# Editing a Nanobody Against an SCP2 Domain-Containing Protein

The target is an SCP2 domain-containing protein from Archaea; the binder is a nanobody.

Target sequence: MIMEDEAERLLMVAVEKFHARVEEDKKLKEAVEGMNKEIRIQFRDDGSWGLTLSCGRLSPPRRAEDEGDITVITDTETLKGILDEELNPIVAYVRGRIKVRGKVEDLLALKALLK

Starting nanobody, numbered sequentially along the chain: QVQLQESGGGLVAAGGSLRLSCAASGNTSGINRMGWYRQAPGKERELVASIARVVSIKYADSVKGRFTISRDNAKNTVYLAMASLKPEDTAVYYCAAYVRRGYDVDSGRYSSTIYWGQGTQVTVSS

Co-folded model of the target and the binder:
């Protein structure tokens, strides 16, 4: 049996939460349906992963080493805390536990997704 | 306020099984973790198992492999399946719900108020 990668598991959970939220929020659904972006998640305690946002859906996570359109830098502990609602994501960002790189227009669109 | 209603305790022979349930009602939207604690006579209340909203599960070492915690988010209910019970598992079992209150601006960690159920007796006969 191949040992599961915790980073991959956490990202799969995050993708599932994203899809559930899009189904519940019509404004969010409309905002993401037009987006076509390559997202990169770099974990300081693991490696780099890619997600494709297209037609209102995120792809399953995969290993990726290119830059993509939007890069999120964090660690698995931070993501776990955010997913479990034990860590405030705004404070995590302000305190540097999450860094985001990309073009200004892409970052503004991403801001709407974080609510 | 959160109210917790426990059920499923009782008397069982060693090696047997029980399933505890705990339903949360009231203002449940802030619950980010639920779990089970137990207290034997003359001992401190100790964590048995807890389950966070999405990812994290914890077990006490003494129950790993024998107890399973699960959660039905739609019903705000947590379950503890207890198998291979031993006389040492005899205790009052308490449901707990952790409700977010605020957060530390430096760490970002939420603080929580813990709400407790009334307790249900589990007795394992030898």
């Amino acid at each position: 049996m191949i040992m599961e990668d915790e980073a991959e598991r956490l990202l799969m959970v995050a993708v599932e939460k994203f899809h559930a939220r899009v189904e519940e929020d019509k404004k969010l659904k409309e905002a993401v349906e037009g987006m076509n972006k390559e997202i990169r998640i770099q974990f300081r305690d693991d490696g780099s992963w890619g997600l494709t946002l297209s037609c209102g859906r995120l792809s399953p996570p995969r290993r990726a080493e290119d830059e993509g359109d939007i890069t999120v830098i964090t660690d698995t502990e931070t993501l776990k805390g955010i997913l479990d609602e034990e860590l405030n994501p705004i404070v995590a960002y302000v305190r540097g536990r999450i860094k985001v790189r990309g073009k200004v227009e892409d970052l503004l669109a991403l801001k709407a997704l974080l609510k | 306020q959160v109210q917790l209603q426990e059920s499923g305790g009782g008397l069982v022979a060693a090696g047997g099984s029980l399933r505890l349930s705990c339903a949360a009602s009231g203002n449940t939207s802030g619950i980010n973790r639920m779990g089970w604690y137990r207290q034997a006579p003359g001992k401190e209340r100790e964590l048995v198992a807890s389950i966070a909203r999405v990812v994290s599960i914890k077990y006490a070492d003494s129950v790993k492999g024998r107890f399973t915690i699960s959660r039905d988010n739609a019903k705000n209910t947590v379950y503890l399946a207890m198998a291979s019970l031993k006389p040492e598992d005899t205790a009052v079992y308490y449901c707990a719900a952790y409700v977010r209150r605020g957060y530390d601006v430096d760490s970002g960690r939420y603080s929580s108020t813990i709400y407790w159920g009334q307790g249900t007796q589990v007795t394992v006969s030898s």

The structures and the changes in binding described here were all computed; none was measured.

## Step 1: p.Val54Leu

The first edit, p.Val54Leu, fell in CDR2 of the nanobody. Val54 packed against the target's Leu83, and its backbone hydrogen-bonded to the target's Asp84.

The edited nanobody was predicted to bind more tightly, so Leu54 was carried forward. The backbone hydrogen bond to Asp84 remained, while the side chain now packed against Val13 and Lys17 as well as Leu83. A likely reason is that leucine, being larger than valine, covers more of this mostly greasy patch.

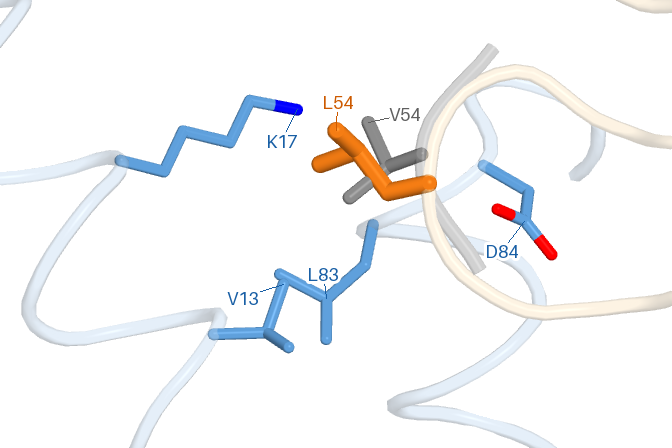
Close-up of p.Val54Leu, with the old side chain in gray, the new one in orange and target residues Val13, Lys17, Leu83 and Asp84 in blue. The close-ups each come from a single predicted structure, whose polar contacts are dashed; the text counts only contacts that most of the models share.

## Step 2: p.Arg53Lys/p.Gly108Ser/p.Arg109Ala

Three edits were made together. In CDR2, Arg53 packed on the target's Asp84 and Glu85 and formed a salt bridge with Glu85. In CDR3, Gly108 shared a backbone-to-backbone hydrogen bond with the target's Asn88, and Arg109 sat near the target's Arg97, an unfavorable pairing of like charges.

Predicted binding was about the same, and the best design so far stayed as it was. Lys53 kept the salt bridge, Ser108 kept the backbone bond and added packing on Val91 and Ala92, and Ala109 made only slight contact with Glu86 and Leu87. Elsewhere, some contacts from Val55, Ser56 and Tyr103 were lost. Gains and losses may have offset each other, but the edits cannot be judged singly from this step.

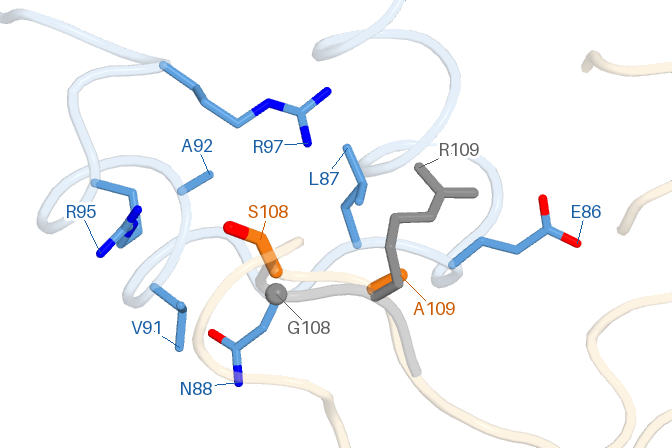
Close-up of p.Gly108Ser and p.Arg109Ala, with target residues Glu86, Leu87, Asn88, Val91, Ala92, Arg95 and Arg97.

## Step 3: p.Asn32Tyr

This edit was in CDR1. The side chain of Asn32 hydrogen-bonded to the backbone of the target's Glu85 and packed against the same residue.

With tyrosine there, the nanobody was predicted to bind more weakly, and Asn32 was kept. The model did not place Tyr32 reliably, so its contacts cannot be described. One plausible reading is that the bulky aromatic ring suits this spot less well than a small polar side chain.

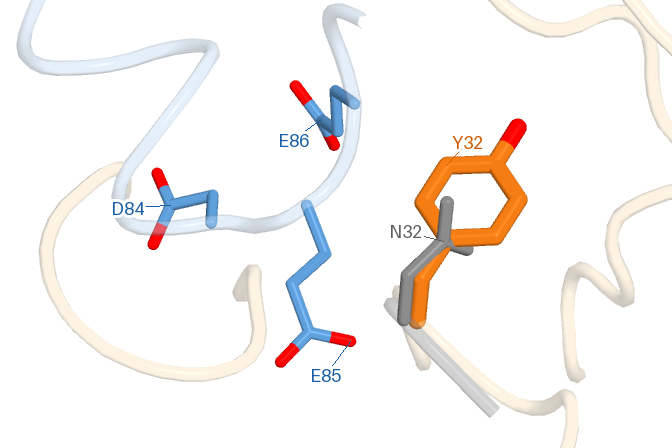
Close-up of p.Asn32Tyr beside target residues Asp84, Glu85 and Glu86.

## Step 4: p.Arg53His

Position 53 was edited alone here. Arg53 packed on the target's Asp84 and Glu85, with a salt bridge to Glu85.

The prediction showed no real change, so Arg53 stayed in the best design so far. His53 held the same packing and replaced the salt bridge with a hydrogen bond to Glu85. Away from the edit, the binder's Arg109 gained a salt bridge with the target's Glu77. Histidine is polar and can still pair with an acid, which may be why little was lost.

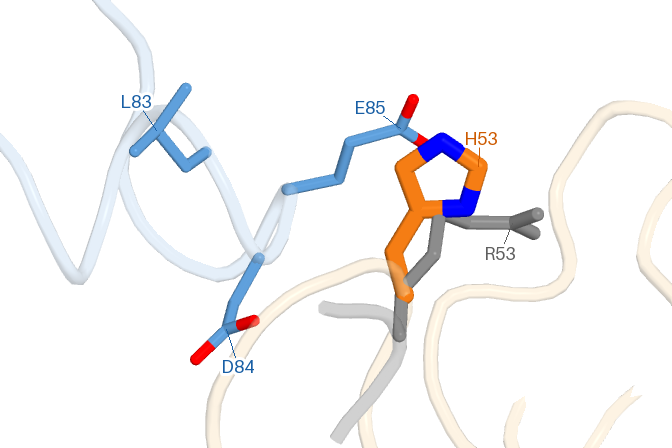
Close-up of p.Arg53His, with target residues Leu83, Asp84 and Glu85.

## Step 5: p.Val55Ala

Val55, in CDR2, packed against the target's Leu10, Val13, Lys80, Leu83 and Asp84, and its backbone hydrogen-bonded to Asp84. The edit cut its side chain down to a single methyl group.

Binding was predicted to be much weaker, and Val55 was retained. No trustworthy position emerged for Ala55. The size of the drop suggests that the greasy bulk of valine matters here, since alanine has too little side chain to cover the same surface.

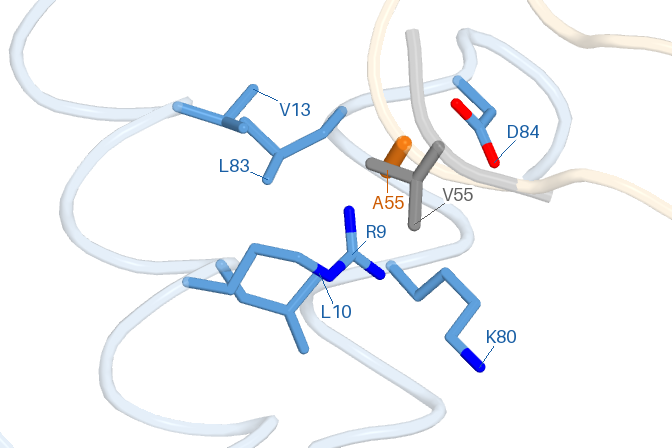
Close-up of p.Val55Ala, with target residues Arg9, Leu10, Val13, Lys80, Leu83 and Asp84.

## Step 6: p.Arg100His

Arg100 lies in CDR3, where it formed a salt bridge with the target's Glu85. The edit put a shorter side chain in its place, one that carries a full positive charge less readily.

The result was a nanobody predicted to bind far more weakly, and the edit was dropped. His100 had no dependable modelled pose. Loss of a long, firmly charged partner for Glu85 is the likeliest explanation.

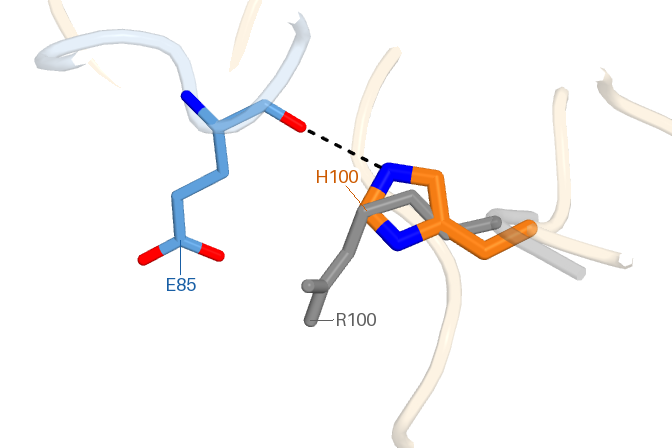
Close-up of p.Arg100His, with target residue Glu85.

## Step 7: p.Asn32Trp/p.Leu54Phe/p.Val55His

These three edits spanned CDR1 and CDR2. Asn32 hydrogen-bonded to the backbone of the target's Glu85 and packed on it. Leu54 packed on Val13, Lys17 and Leu83, while Val55 covered Leu10, Val13, Lys80, Leu83 and Asp84. Both CDR2 residues also made backbone hydrogen bonds to Asp84.

Together, the edits were predicted to weaken binding greatly, and none was adopted. None of the new side chains could be placed with confidence. Bulky aromatics and a polar ring may fit poorly where small or greasy side chains had been, but the step does not show which edit did the harm.

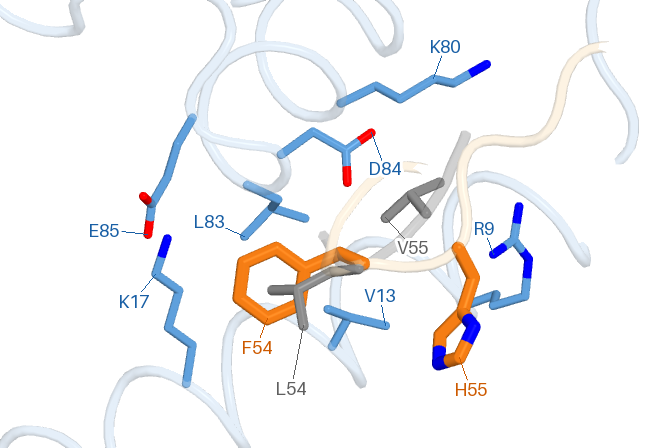
Close-up of p.Leu54Phe and p.Val55His, with the variant laid onto the earlier design's pose, near target residues Arg9, Val13, Lys17, Lys80, Leu83, Asp84 and Glu85.

## Step 8: p.Asn32Arg/p.Val55Tyr/p.Asp106Met

Here Asn32 and Val55, with the contacts just described, were edited along with Asp106 in CDR3, which formed a salt bridge with the target's Arg95.

The triple variant was predicted to bind more weakly, leaving the best design so far unchanged. Arg32 gained a salt bridge with Glu86. Tyr55 kept its backbone hydrogen bond and most of its packing but lost contact with Val13. Met106 had no steady contact with the target, as expected of an uncharged side chain facing Arg95. That lost salt bridge may have contributed, though the three edits cannot be separated.

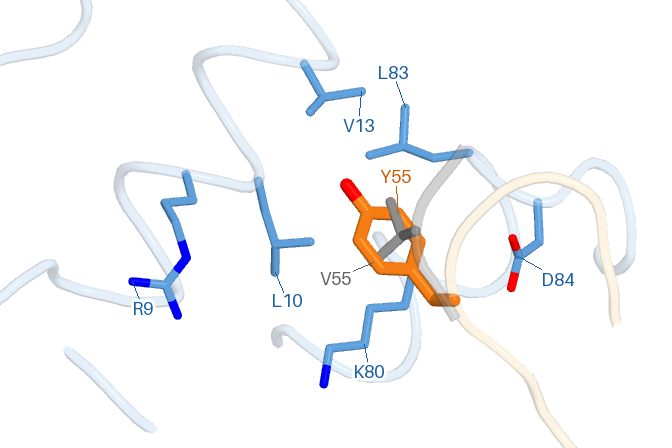
Close-up of p.Val55Tyr, with target residues Arg9, Leu10, Val13, Lys80, Leu83 and Asp84.

## Step 9: p.Tyr110Trp

Tyr110, in CDR3, packed across the target's Glu85, Glu86, Leu87 and Asn88 and shared a backbone-to-backbone hydrogen bond with Glu86. The edit exchanged one aromatic side chain for a larger one.

Tryptophan was predicted to give weaker binding, so Tyr110 remained. Trp110 hydrogen-bonded to the backbone of Glu85, but its packing shrank to Glu85 and Glu86, and the bond with the backbone of Glu86 was gone. Asn32, Arg53 and Val55 each lost a contact too, while Asp106 gained a backbone hydrogen bond to Arg95. The larger ring system probably could not settle into tyrosine's place.

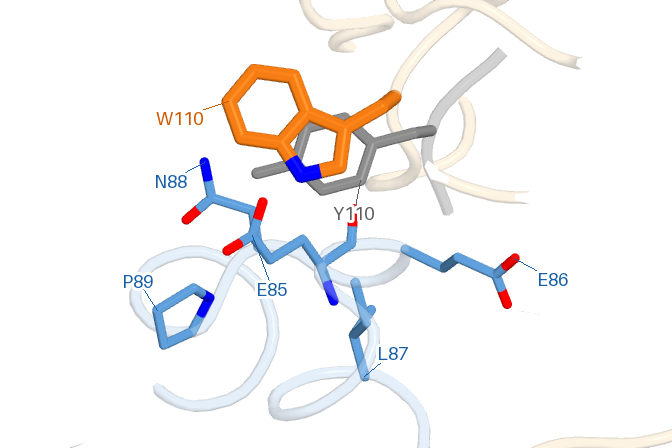
Close-up of p.Tyr110Trp, with target residues Glu85, Glu86, Leu87, Asn88 and Pro89.

## Step 10: p.Asp106Glu

Asp106 formed a salt bridge with the target's Arg95. This edit kept the negative charge and lengthened the side chain.

Predicted binding hardly moved, and Asp106 stayed. Glu106 made the same salt bridge, so the negative charge probably matters more here than the exact length.

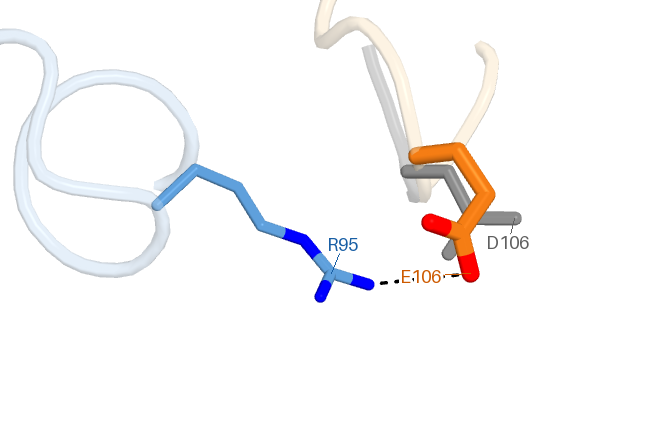
Close-up of p.Asp106Glu, with target residue Arg95.

## Step 11: p.Ser107Pro

Next to it in CDR3, Ser107 only grazed the target's Leu87, Val91 and Arg97.

Proline left the predicted binding about level, and the edit was not carried forward. Pro107 touched the target just as lightly, at Leu87, Val91 and Arg95. Asn32 lost its hydrogen bond to the backbone of Glu85, and Arg53 lost its packing on Asp84 and Glu85. The contacts alone do not explain why those losses cost so little.

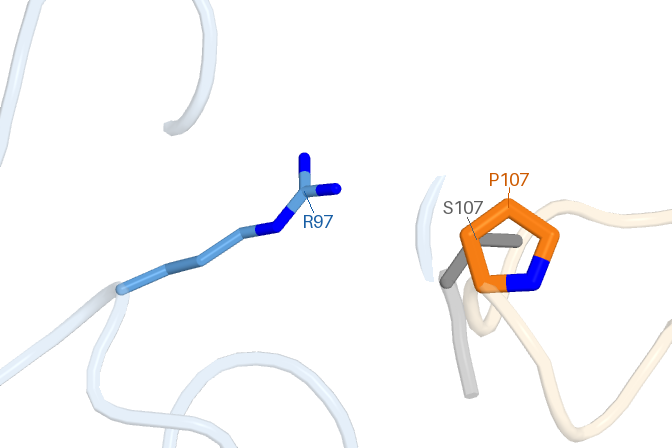
Close-up of p.Ser107Pro, with target residue Arg97.

## Step 12: p.Ala52Gly

Ala52, in CDR2, packed lightly against the target's Asp84. The edit removed its only side-chain carbon.

The glycine variant was predicted to bind more tightly and became the best design so far. Gly52 itself made little contact with Asp84 or Glu86. Val55 lost its packing on Asp84, but the backbone of Arg53 gained a hydrogen bond to that residue. Perhaps the smaller residue gave the neighboring loop room to settle closer.

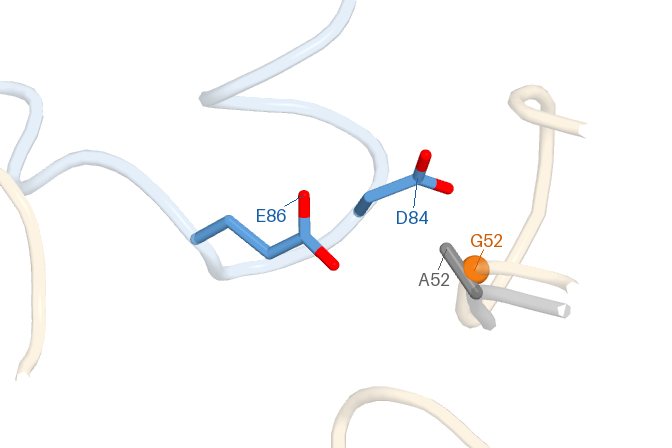
Close-up of p.Ala52Gly, with target residues Asp84 and Glu86.

## Step 13: p.Arg53Gly

By now Arg53 made a backbone hydrogen bond to the target's Asp84, packed on Asp84 and Glu85, and held its salt bridge with Glu85. The edit took away the whole side chain.

A large loss of binding was predicted, and Arg53 was kept. Gly53 was not modelled with any certainty. Glycine has nothing with which to pair with Glu85, whereas lysine and histidine, both tolerated earlier, do.

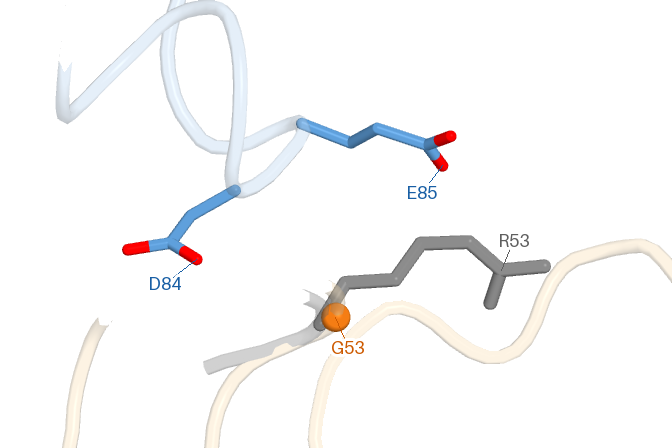
Close-up of p.Arg53Gly, with target residues Asp84 and Glu85.

## Step 14: p.Tyr103Val

Tyr103, in CDR3, packed against the target's Val91. The edit replaced its aromatic ring with a small greasy side chain.

Tighter binding was predicted, and Val103 was carried forward. It packed on Asn88, and Tyr110 gained a hydrogen bond to that same target residue. A compact side chain may simply fit better here, although the contacts give only a partial explanation.

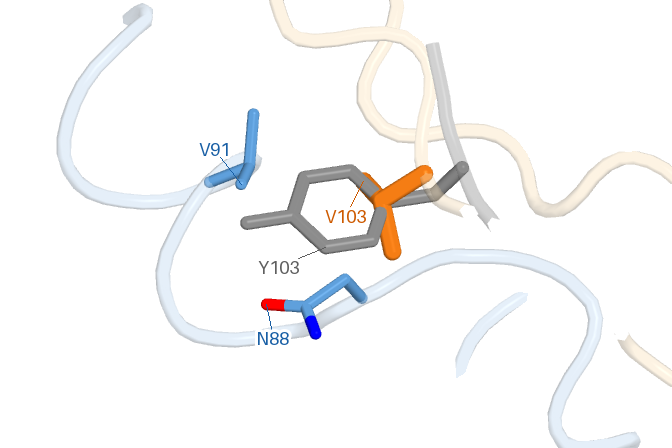
Close-up of p.Tyr103Val, with target residues Asn88 and Val91.

## Step 15: p.Gly52Leu

Position 52 was edited again, this time from Gly52, which barely met the target's Asp84 and Glu86, to a large greasy residue.

The leucine variant was predicted to bind much more weakly, so Gly52 stayed. Leu52 did pack on Asp84 and Glu86, and Val55 regained packing on Asp84. Against that, Asn32 lost packing on Glu86 and Arg53 lost its backbone hydrogen bond to Asp84. A bulky, greasy side chain beside two acids is probably a poor match, even when it makes more contact.

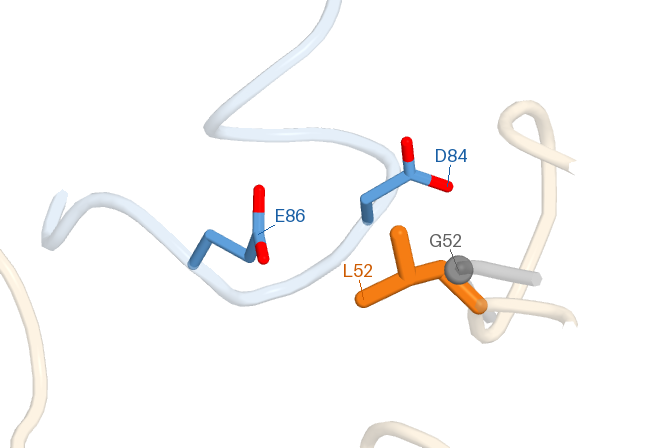
Close-up of p.Gly52Leu, with target residues Asp84 and Glu86.

## Step 16: p.Gly108Ser

This edit, seen earlier in a group, was now made alone. Gly108 shared a backbone-to-backbone hydrogen bond with the target's Asn88.

The change made no clear difference to predicted binding, and Gly108 was kept. Ser108 preserved the backbone bond and packed on Val91 and Ala92, while Arg109 gained packing on Leu87. The added contacts brought no predicted benefit, and the model does not show why.

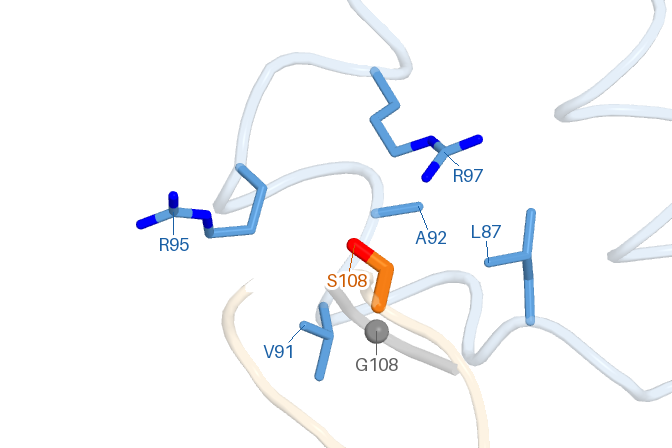
Close-up of p.Gly108Ser, with target residues Leu87, Val91, Ala92, Arg95 and Arg97.

## Step 17: p.Asn32Ser/p.Ser56Thr/p.Ile57Thr

Three edits were combined. Asn32 hydrogen-bonded to the backbone of the target's Glu85 and packed on Glu85 and Glu86. Ser56, in CDR2, hydrogen-bonded to Asp84 through both its backbone and its side chain. Its neighbor Ile57 had no steady contact with the target.

The combination was predicted to bind more tightly, and all three edits were carried forward. Ser32 kept only the packing on Glu85. Thr56 retained both hydrogen bonds and added packing on Lys80 and Asp84; Thr57 still lacked steady contact. Arg33 gained a salt bridge with Asp84, and Val55 packed on Asp84 again. The extra methyl group of Thr56 may have helped, but no edit can be credited alone.

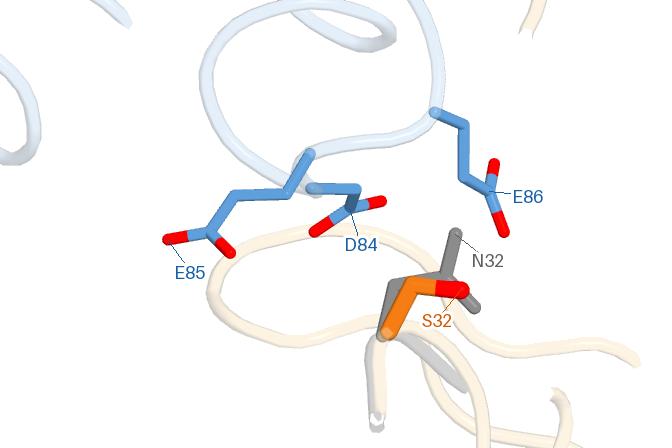
Close-up of p.Asn32Ser, with target residues Asp84, Glu85 and Glu86.

## The resulting design

The best design overall was the one from step 17. It carried p.Asn32Ser, p.Ala52Gly, p.Val54Leu, p.Ser56Thr, p.Ile57Thr and p.Tyr103Val, and was predicted to bind far more tightly than the starting nanobody.

Final nanobody: QVQLQESGGGLVAAGGSLRLSCAASGNTSGISRMGWYRQAPGKERELVASIGRLVTTKYADSVKGRFTISRDNAKNTVYLAMASLKPEDTAVYYCAAYVRRGVDVDSGRYSSTIYWGQGTQVTVSS

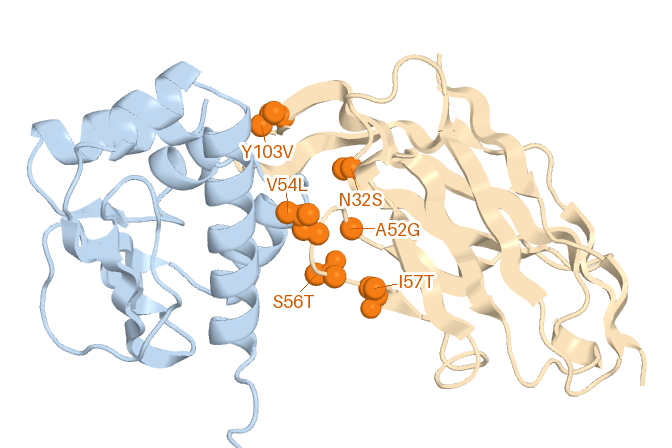
The whole final complex, with the target in pale blue, the binder in pale orange and the side chains that differ from the start as orange spheres.

## What this target wants from a binder

The predictions favor a greasy CDR2 tip set among well-placed charges. Binder positions 54 and 55 face the target's Leu10, Val13, Lys80 and Leu83. Leucine served best at 54, and valine at 55 should not be trimmed to alanine. Larger or polar replacements at 55 appeared only in weaker combinations, so the case against them is less certain.

The target's acidic stretch, Asp84 to Glu86, calls for positive or polar partners. Position 100 favored arginine over histidine. Position 53 accepted arginine or histidine, and lysine within a group, but not glycine. Threonine at 56 looks promising, though it was tested only alongside other edits. Near the target's Arg95, position 106 wants a negative charge, and either acid would do.

Size matters where space seems short. Position 52 favored glycine over alanine, and leucine was strongly disfavored. Position 32 appears to prefer small polar residues: tyrosine alone was worse, while the evidence on serine, tryptophan and arginine comes from combinations. Valine was favored over tyrosine at 103, yet tyrosine should stay at 110, where tryptophan lost contacts. Positions 107 and 108 tolerated change without predicted gain.

The broader lesson is that more contact did not always mean tighter predicted binding. Fit and matching charge were the better guides.